Designing a minibinder for a halobacterial ArsR family regulator

Covering an oily surface ringed by acidic side chains is an awkward chemical problem: nonpolar groups favor burial, while carboxylates resist losing their water unless they find a polar partner. The chosen site on this ArsR family transcriptional regulator from Halobacteria presents just such a mixture. Nothing here is measured in a laboratory; every structure and every outcome comes from computation.

Target sequence: MTSDDSQRNGPEGCELSIDDDTIASVTDRPLETQVDLFSTLGNETRYRILLLLAEADEPVCGCEIEPHLDVGQSSISQSLSRLRKAGLVSRTKDGRWRYYEPTEIGETLAALVESDVATEPLIAD

Starting binder, 70 residues: SDFLYELLKFAAKRVIAFADAKIKKASGEKKERLQSLKAEQESLFRKGEKEGDRKYFHEAIRLFKAVKKQ

Backbone model:
């Protein structure tokens, strides 16, 4: 069965049937923030840290996270720094201790994961 | 600009759908508490749409923790 004839024979010129203004709106769109946000969460350890922070009722000390994820101390520190730079967590200091909690966007993305488990999946198989 | 508004709006819909699914499995006082939480989430969602302000979607999302605890 030949299920994909359009790929095999391609249209002459290989043109998009889209006007120039629409093309420009796509190609000129700045995406740095969106790409950074999604690439930051495209890492299982970083997303798990975010989920842990979202479940806590109070800001969490960085030292409290490390034992629960079975990864190195430097990996946790780097992950928190990356999450903070992407705007997903905020940091406050109390003496020498650093405490973390989700931001507005961090809470939102954590809730998306949690709500998907109890409802229909976002991506159907 | 509108990315965050649409992201929070989408997530608010998802947490409201979670509450609705949980209500269908609940009974008694638990169901009544869930219905009250969902009603508050829906009120916040409508206000977010009316005023074009993502803060109300965020407020609806924050109620998710209370919904989960039921």
């Amino acid at each position: 069965m030949t299920s994909d004839d359009s790929q095999r024979n391609g249209p002459e010129g290989c043109e998009l049937s889209i006007d120039d203004d629409t093309i420009a709106s796509v190609t000129d769109r700045p995406l740095e923030t969106q790409v950074d946000l999604f690439s930051t969460l495209g890492n299982e350890t970083r997303y798990r840290i975010l989920l842990l922070l979202a479940e806590a009722d109070e800001p969490v000390c960085g030292c409290e996270i490390e034992p629960h994820l079975d990864v190195g101390q430097s990996s946790i520190s780097q992950s928190l720094s990356r999450l903070r730079k992407a705007g997903l967590v905020s940091r406050t200091k109390d003496g020498r201790w650093r405490y973390y909690e989700p931001t507005e966007i961090g809470e939102t993305l954590a809730a998306l994961v949690e709500s998907d488990v109890a409802t229909e999946p976002l991506i159907a198989d | 600009s509108d990315f965050l508004y649409e992201l929070l709006k989408f997530a608010a819909k998802r947490v409201i759908a979670f509450a609705d699914a949980k209500i269908k499995k609940a009974s008694g006082e638990k169901k009544e508490r869930l219905q009250s939480l969902k009603a508050e989430q829906e009120s916040l969602f409508r206000k977010g749409e009316k005023e074009g302000d993502r803060k109300y979607f965020h407020e609806a999302i924050r109620l998710f923790k209370a919904v989960k605890k039921q």

The binder meets the target with its first and third helices. Helix 1 lies mainly against the target helix that includes I105, T108, L109 and L112, and also reaches target Q34, L37 and F38. Helix 3 runs past target E104, E107 and E114 toward target A54 to D57. All substitutions are in the binder. Each variant is compared with the baseline, the best design up to that point, which is initially the starting sequence.

1. What happens to binding in the L8K variant? Prediction: It likely stays put, and the baseline is kept. Binder L8, in helix 1, rests against target E104 and T108. Lysine replaces this packing with a salt bridge to E104 and a hydrogen bond to T108. Meanwhile binder R54 loses its own bridge to E104, and binder H58 gains packing against target E107. The new polar contacts may simply offset what is given up.

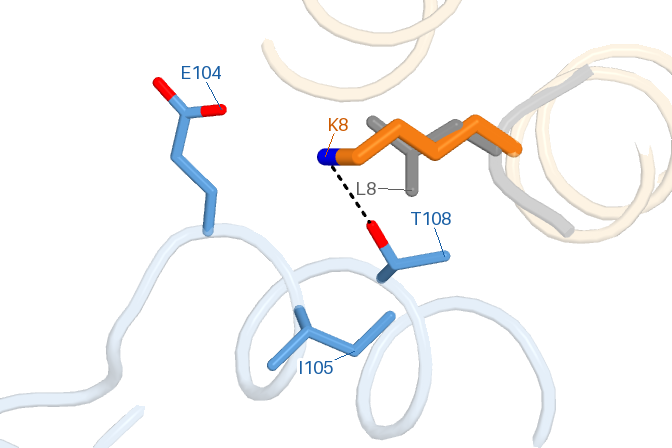
L8K beside target E104, I105 and T108, with the old side chain in gray, the new one in orange and target residues in blue. The close-ups each come from a single predicted structure, whose polar contacts are dashed; the text counts only contacts that most of the models share.

2. Is binding preserved, improved or reduced following F3Y+H58Q? Prediction: Greatly reduced, so neither substitution is kept. In the baseline, binder F3 in helix 1 sits against target Q34, L37 and F38, while binder H58 in helix 3 touches target E104 and hydrogen bonds to E107. The variant cannot be placed on the target with confidence, so its contacts are unknown. A tyrosine hydroxyl might suit the oily patch poorly, but this pair cannot show which change is responsible.

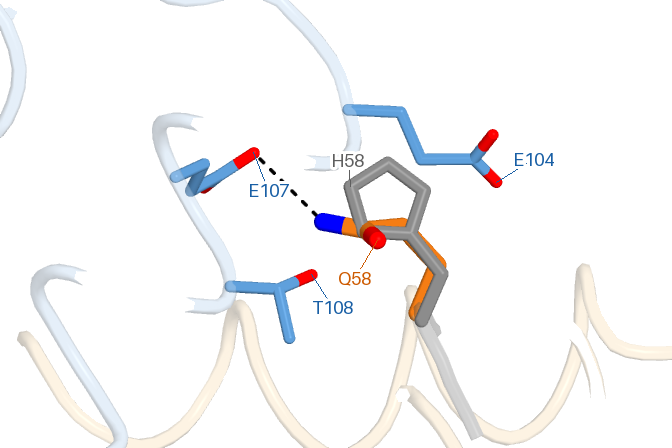
The H58Q substitution with target E104, E107 and T108.

3. Would F18G tighten or loosen the grip on the target? Prediction: Loosen it considerably, and F18 stays. This helix 1 ring covers target S115, A118 and T119. Glycine makes no consistent contact, and binder F64 also slips off target A111. Removing the side chain probably uncovers this end of the interface, and the flexibility of glycine may weaken the helix too.

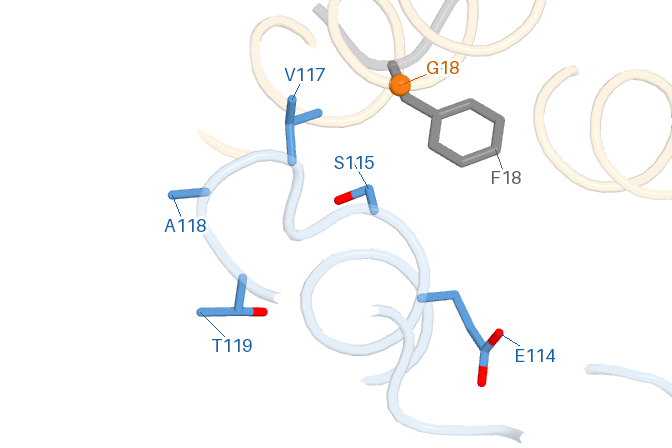
F18G with target E114, S115, V117, A118 and T119.

4. Does the K68A variant lose or gain affinity relative to the baseline? Prediction: It loses a great deal and is set aside. Binder K68, near the end of helix 3, forms salt bridges with target E55 and E114, linking two separate stretches of the target chain. Alanine has neither the reach nor the charge to do this. No reliable arrangement of the complex emerges, so blaming the missing bridges is an inference.

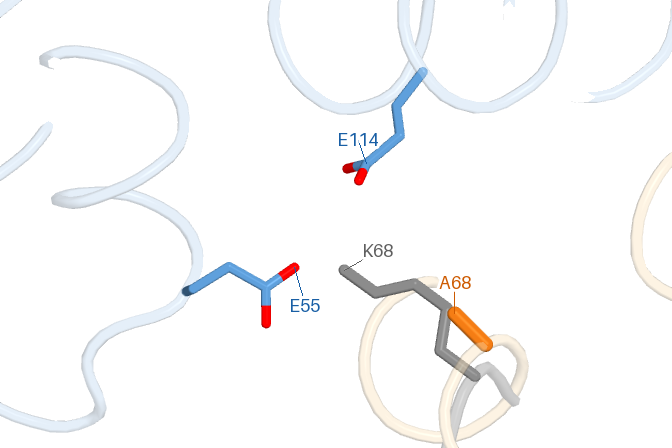
K68A with target E55 and E114.

5. Does F3L affect how the binder holds the target? Prediction: It seems to, as binding weakens sharply, and the baseline stands. Leucine keeps no stable contact where binder F3 meets target Q34, L37 and F38. Nearby, binder L7 comes away from target L109. Binder K65 also loses a hydrogen bond to the backbone of target A54, while gaining packing on E55. Leucine is hydrophobic too, so this patch appears to need the reach or flat face of the ring.

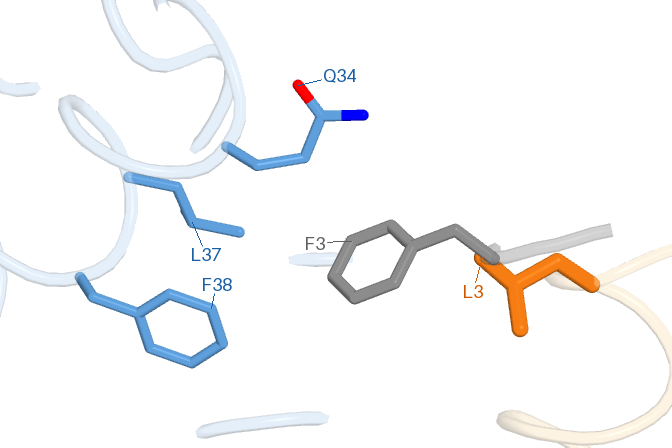
F3L with target Q34, L37 and F38.

6. Should F64L be avoided? Prediction: No, it boosts binding, and this variant becomes the baseline. Binder F64, in helix 3, lies against target A111, E114 and S115. Leucine retains only the A111 contact, and binder R54 adds packing against target E104. The contacts alone do not explain the gain. One possibility is that a smaller side chain lets the helices settle together without pressing a ring against polar groups.

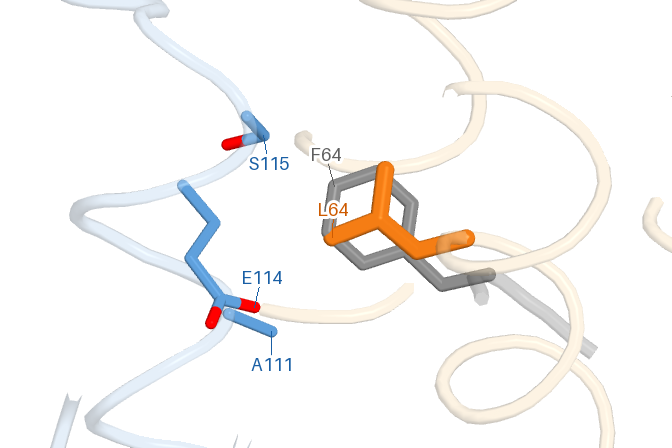
F64L with target A111, E114 and S115.

7. What happens to binding in the R54N variant? Prediction: It likely falls steeply, so R54 is retained. This helix 3 arginine lies against target E104 and forms a salt bridge with it, whereas the short, neutral asparagine has no lasting contact. Yet L8K displaces the same bridge at no evident cost, so the bridge is an incomplete explanation. Positive charge near this acidic surface, or arginine's better tendency to form helices, may matter more.

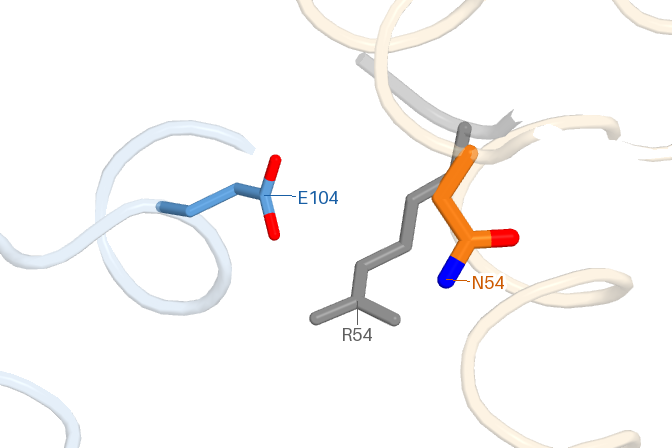
R54N with target E104.

8. Is binding preserved, improved or reduced following K65E? Prediction: Severely reduced, and the baseline is unchanged. Binder K65 reaches from helix 3 to where a target helix turns into a loop. There it hydrogen bonds to the backbone of A54 and A56, rests on E55 and pairs with D57. The variant has no trustworthy docked structure. Glutamate cannot donate those hydrogen bonds, and it would presumably be repelled by the two acids.

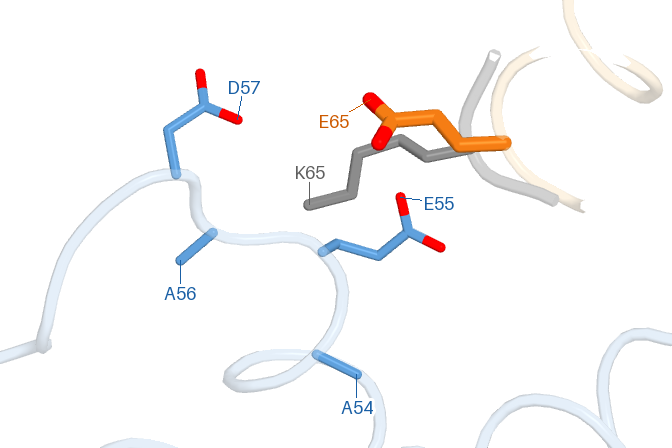
K65E with target A54, E55, A56 and D57.

9. Would L8F tighten or loosen the grip on the target? Prediction: Tighten it, and L8F joins F64L in the baseline. Phenylalanine keeps leucine's contacts with target E104 and T108 and extends to I105. The larger nonpolar face plausibly covers this part of the target helix more fully. The gain comes even though binder R14 leaves target L112 and binder R54 loses both its packing and its salt bridge with target E104.

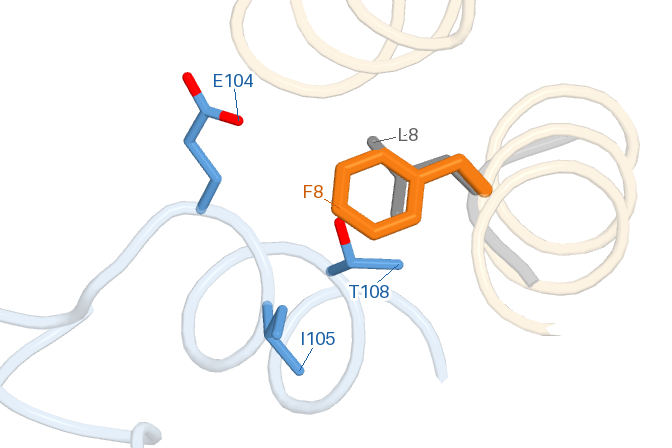
L8F with target E104, I105 and T108.

10. Does the K65I variant lose or gain affinity relative to the baseline? Prediction: It loses heavily, and K65 remains. Isoleucine holds none of lysine's contacts with target A54, E55, A56 and D57, although binder R14 returns to target L112. Unlike glutamate, isoleucine brings no repelling charge. Taken together, the two replacements suggest that this spot needs a long, positive hydrogen bond donor, and that merely avoiding an acid is not enough.

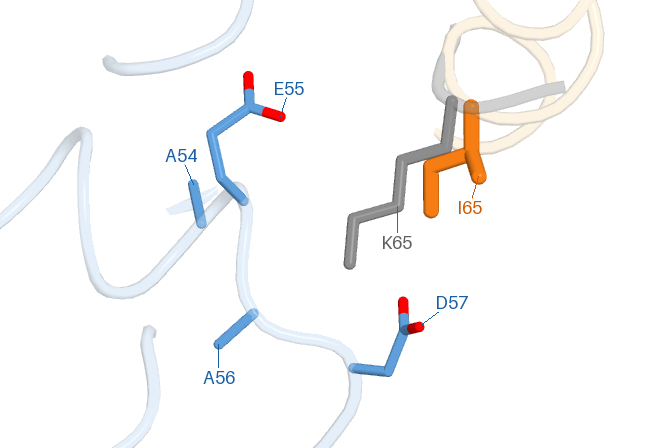
K65I with target A54, E55, A56 and D57.

11. Does F8E+V15L affect how the binder holds the target? Prediction: It seems to, as binding weakens greatly, and both are dropped. Binder E8 still touches target I105 and T108 and hydrogen bonds to T108, but gives up the ring's contact with E104. Also in helix 1, binder V15 only grazes target A111 and S115, while L15 settles against A111. Binder F18 shifts from target S115 to E114, binder R54 regains its bridge to target E104, and binder H58 leans on target E107. Placing an acid beside target E104 is a plausible liability, but V15L may share the blame.

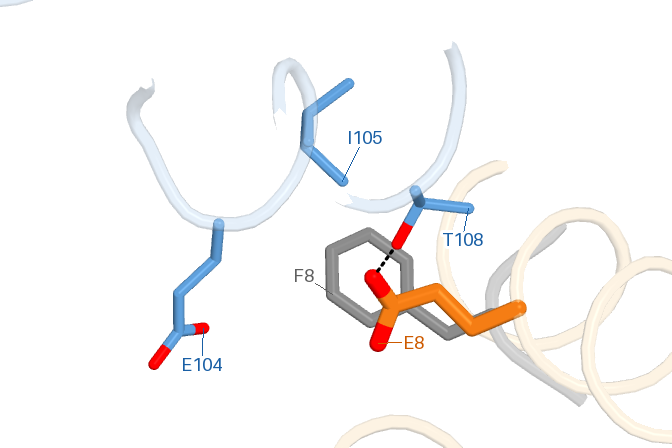
The F8E substitution with target E104, I105 and T108.

12. Should F3S be avoided? Prediction: Yes, binding drops markedly, so F3 is kept. Serine only brushes target Q34 and leaves L37 and F38 without the cover that the ring provides. As with leucine, a smaller side chain seems unable to span this patch.

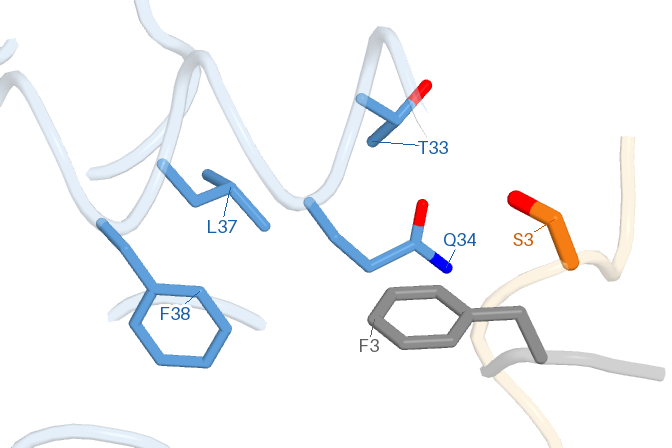
F3S with target T33, Q34, L37 and F38.

13. What happens to binding in the F8L+F18L variant? Prediction: It likely goes down a long way, and both rings stay. Binder L8 keeps target E104 and T108 but loses I105. Binder L18 touches target S115, just as F18 does in the current baseline. Binder R14 recovers its contact with target L112, and binder R54 its packing and bridge with target E104, without rescuing the variant. Undoing L8F probably accounts for part of the loss. The contacts do not reveal what F18L contributes.

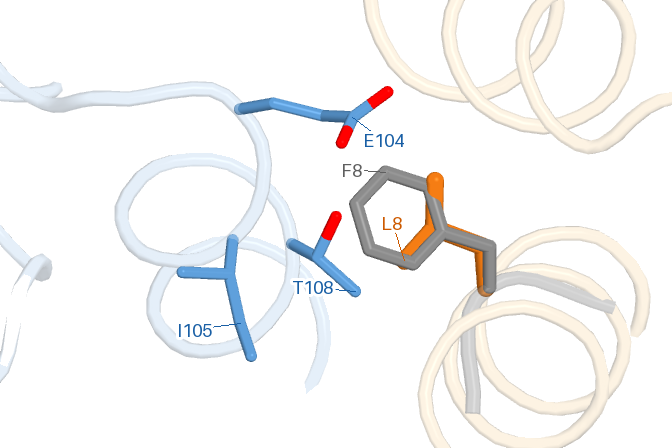
The F8L substitution with target E104, I105 and T108.

14. Is binding preserved, improved or reduced following K69H? Prediction: Preserved, and the baseline stays as it is. Binder K69, at the tip of helix 3, forms a salt bridge with target D57 in this baseline. Histidine loses that bridge and only skims target E55, while binder K65 gains a hydrogen bond to the E55 backbone. The lost bridge may be dispensable because K65 already pairs with D57.

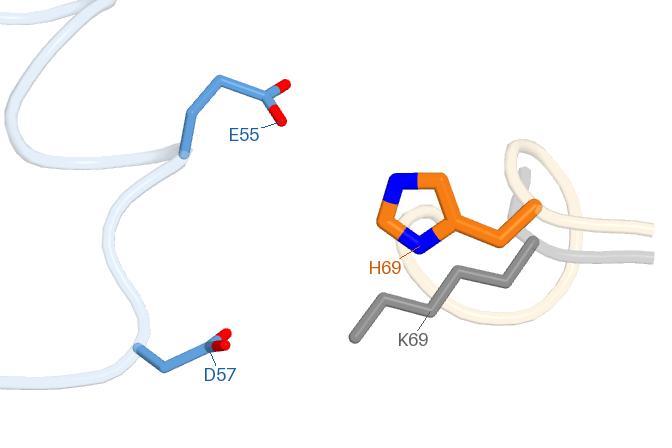
K69H with target E55 and D57.

15. Would H58L tighten or loosen the grip on the target? Prediction: Likely neither, so H58 is left in place. Binder H58 touches target E104 and hydrogen bonds to E107. Leucine lies against both glutamates without the hydrogen bond, and binder R14 regains target L112. Packing may be an adequate substitute here. This tolerance casts some suspicion on F3Y in the second variant, though glutamine at position 58 is never tested alone.

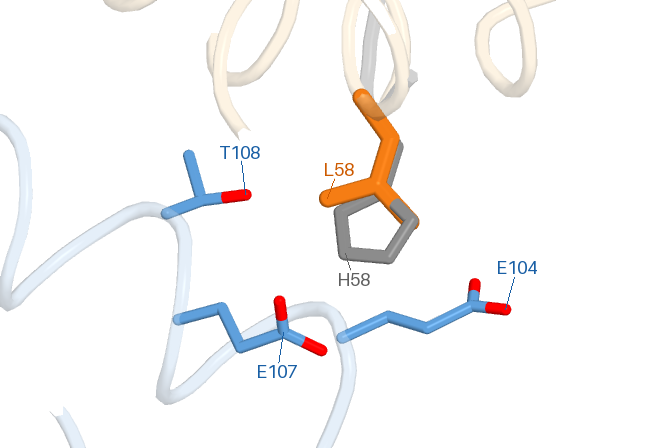
H58L with target E104, E107 and T108.

16. Does the L4R+L7E variant lose or gain affinity relative to the baseline? Prediction: It loses substantially, and neither change carries forward. In helix 1, binder L4 meets target I105 and binder L7 meets target L109. The variant's position on the target is too uncertain to assign new contacts. Burying charges against these nonpolar side chains would probably be costly, but the two effects cannot be separated.

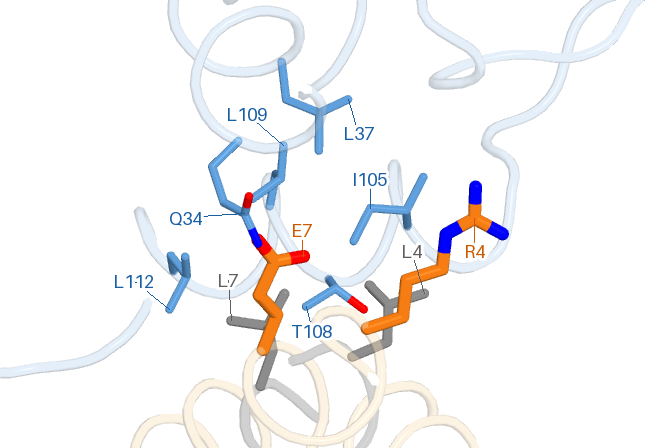
L4R+L7E with target Q34, L37, I105, T108, L109 and L112.

17. Does R14E+V15Q affect how the binder holds the target? Prediction: It seems to, as binding becomes much weaker, and the baseline holds. Binder R14 forms a salt bridge from helix 1 to D116 in a target loop. Glutamate loses it and has only a glancing contact with target S115. Binder Q15 goes beyond valine's faint contacts with target A111 and S115, packing against A111 and hydrogen bonding to its backbone. Charge reversal near D116 is a likely cause, although both variants that replace V15 fare poorly and neither isolates it.

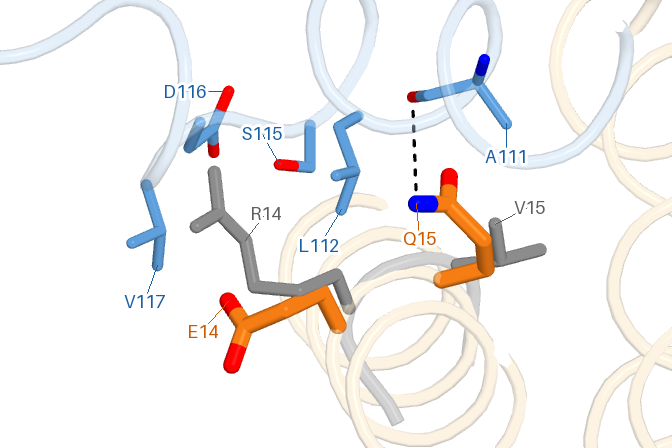
R14E+V15Q with target A111, L112, S115, D116 and V117.

18. Should A11V+K69R be avoided? Prediction: No, the pair improves binding and enters the baseline. In the middle of helix 1, binder A11 touches only target L112, whereas valine also reaches T108 and A111. Binder R69 keeps lysine's salt bridge to target D57, adds one to E55 and hydrogen bonds to the E55 backbone. Fuller nonpolar packing and arginine's wider spread of donors are both plausible benefits, and neither can be credited alone.

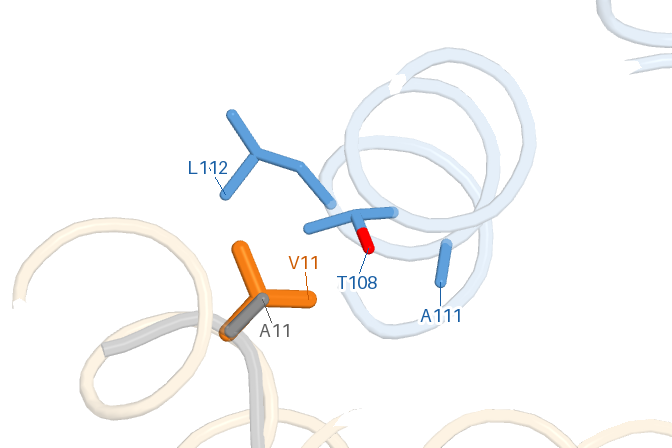
A11V with target T108, A111 and L112.

19. What happens to binding when F3L is made in this baseline? Prediction: It likely goes down sharply, and F3 is retained. Binder L3 scarcely reaches target Q34 and misses L37 and F38, all of which phenylalanine covers. The result echoes the earlier F3L variant, suggesting that gains elsewhere do not relieve the need for this ring.

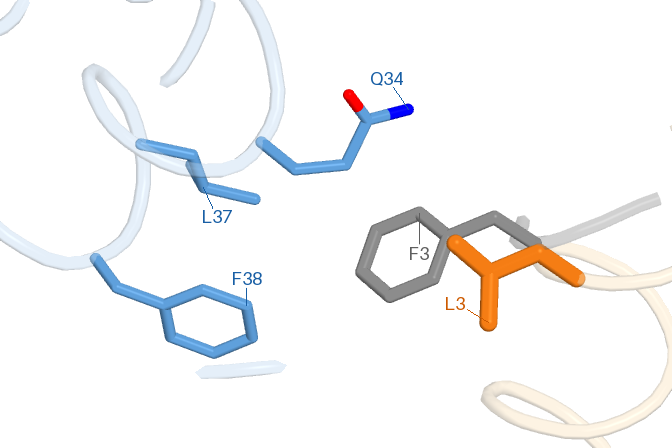
F3L in the current baseline, with target Q34, L37 and F38.

The best design overall carries L8F+A11V+F64L+K69R. It is predicted to bind far better than the starting sequence, and its interface is modelled with confidence.

Final sequence: SDFLYELFKFVAKRVIAFADAKIKKASGEKKERLQSLKAEQESLFRKGEKEGDRKYFHEAIRLLKAVKRQ

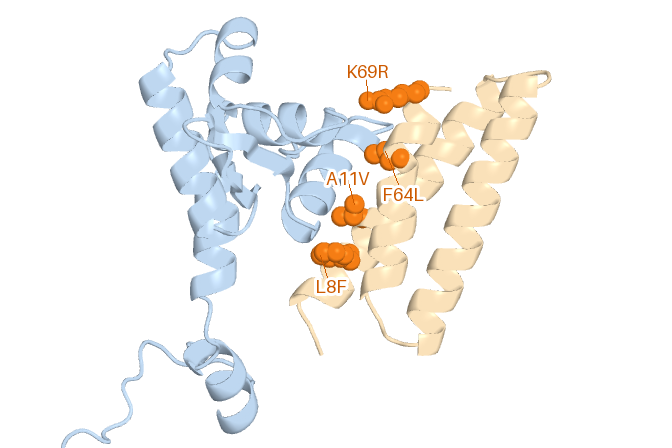
The whole final complex, with the target in pale blue, the binder in pale orange and the side chains that differ from the start as orange spheres.

Along binder helix 1, the predictions favor a run of nonpolar side chains. Phenylalanine suits position 3, against target Q34, L37 and F38, and position 8, against target E104, I105 and T108. Binder F18 covers target S115 and V117 in the final model. Between the rings, binder L4, L7, F10 and V11 meet target I105, T108, L109, A111 and L112, though none is tested alone. On helix 3, binder I61 rests on target T108, and leucine is preferred to phenylalanine at position 64, opposite target A111.

Around this core, the predictions favor long, positive side chains. The clearest cases are binder K65, at target A54 to D57, and binder K68, between target E55 and E114. Binder R54 is also worth keeping, despite having no steady contact in the final model. Evidence for binder R14 at target D116, and for binder R69 at target E55 and D57, comes only from paired substitutions, while the bridge from binder R62 to target E107 is untested. Position 58 tolerates leucine, and position 69 histidine. The changes that the predictions discourage are shrinking F3, putting glycine at 18, removing the positive side chain at 54, 65 or 68, and, less certainly, charging positions 4 and 7 or placing acids at 8 and 14.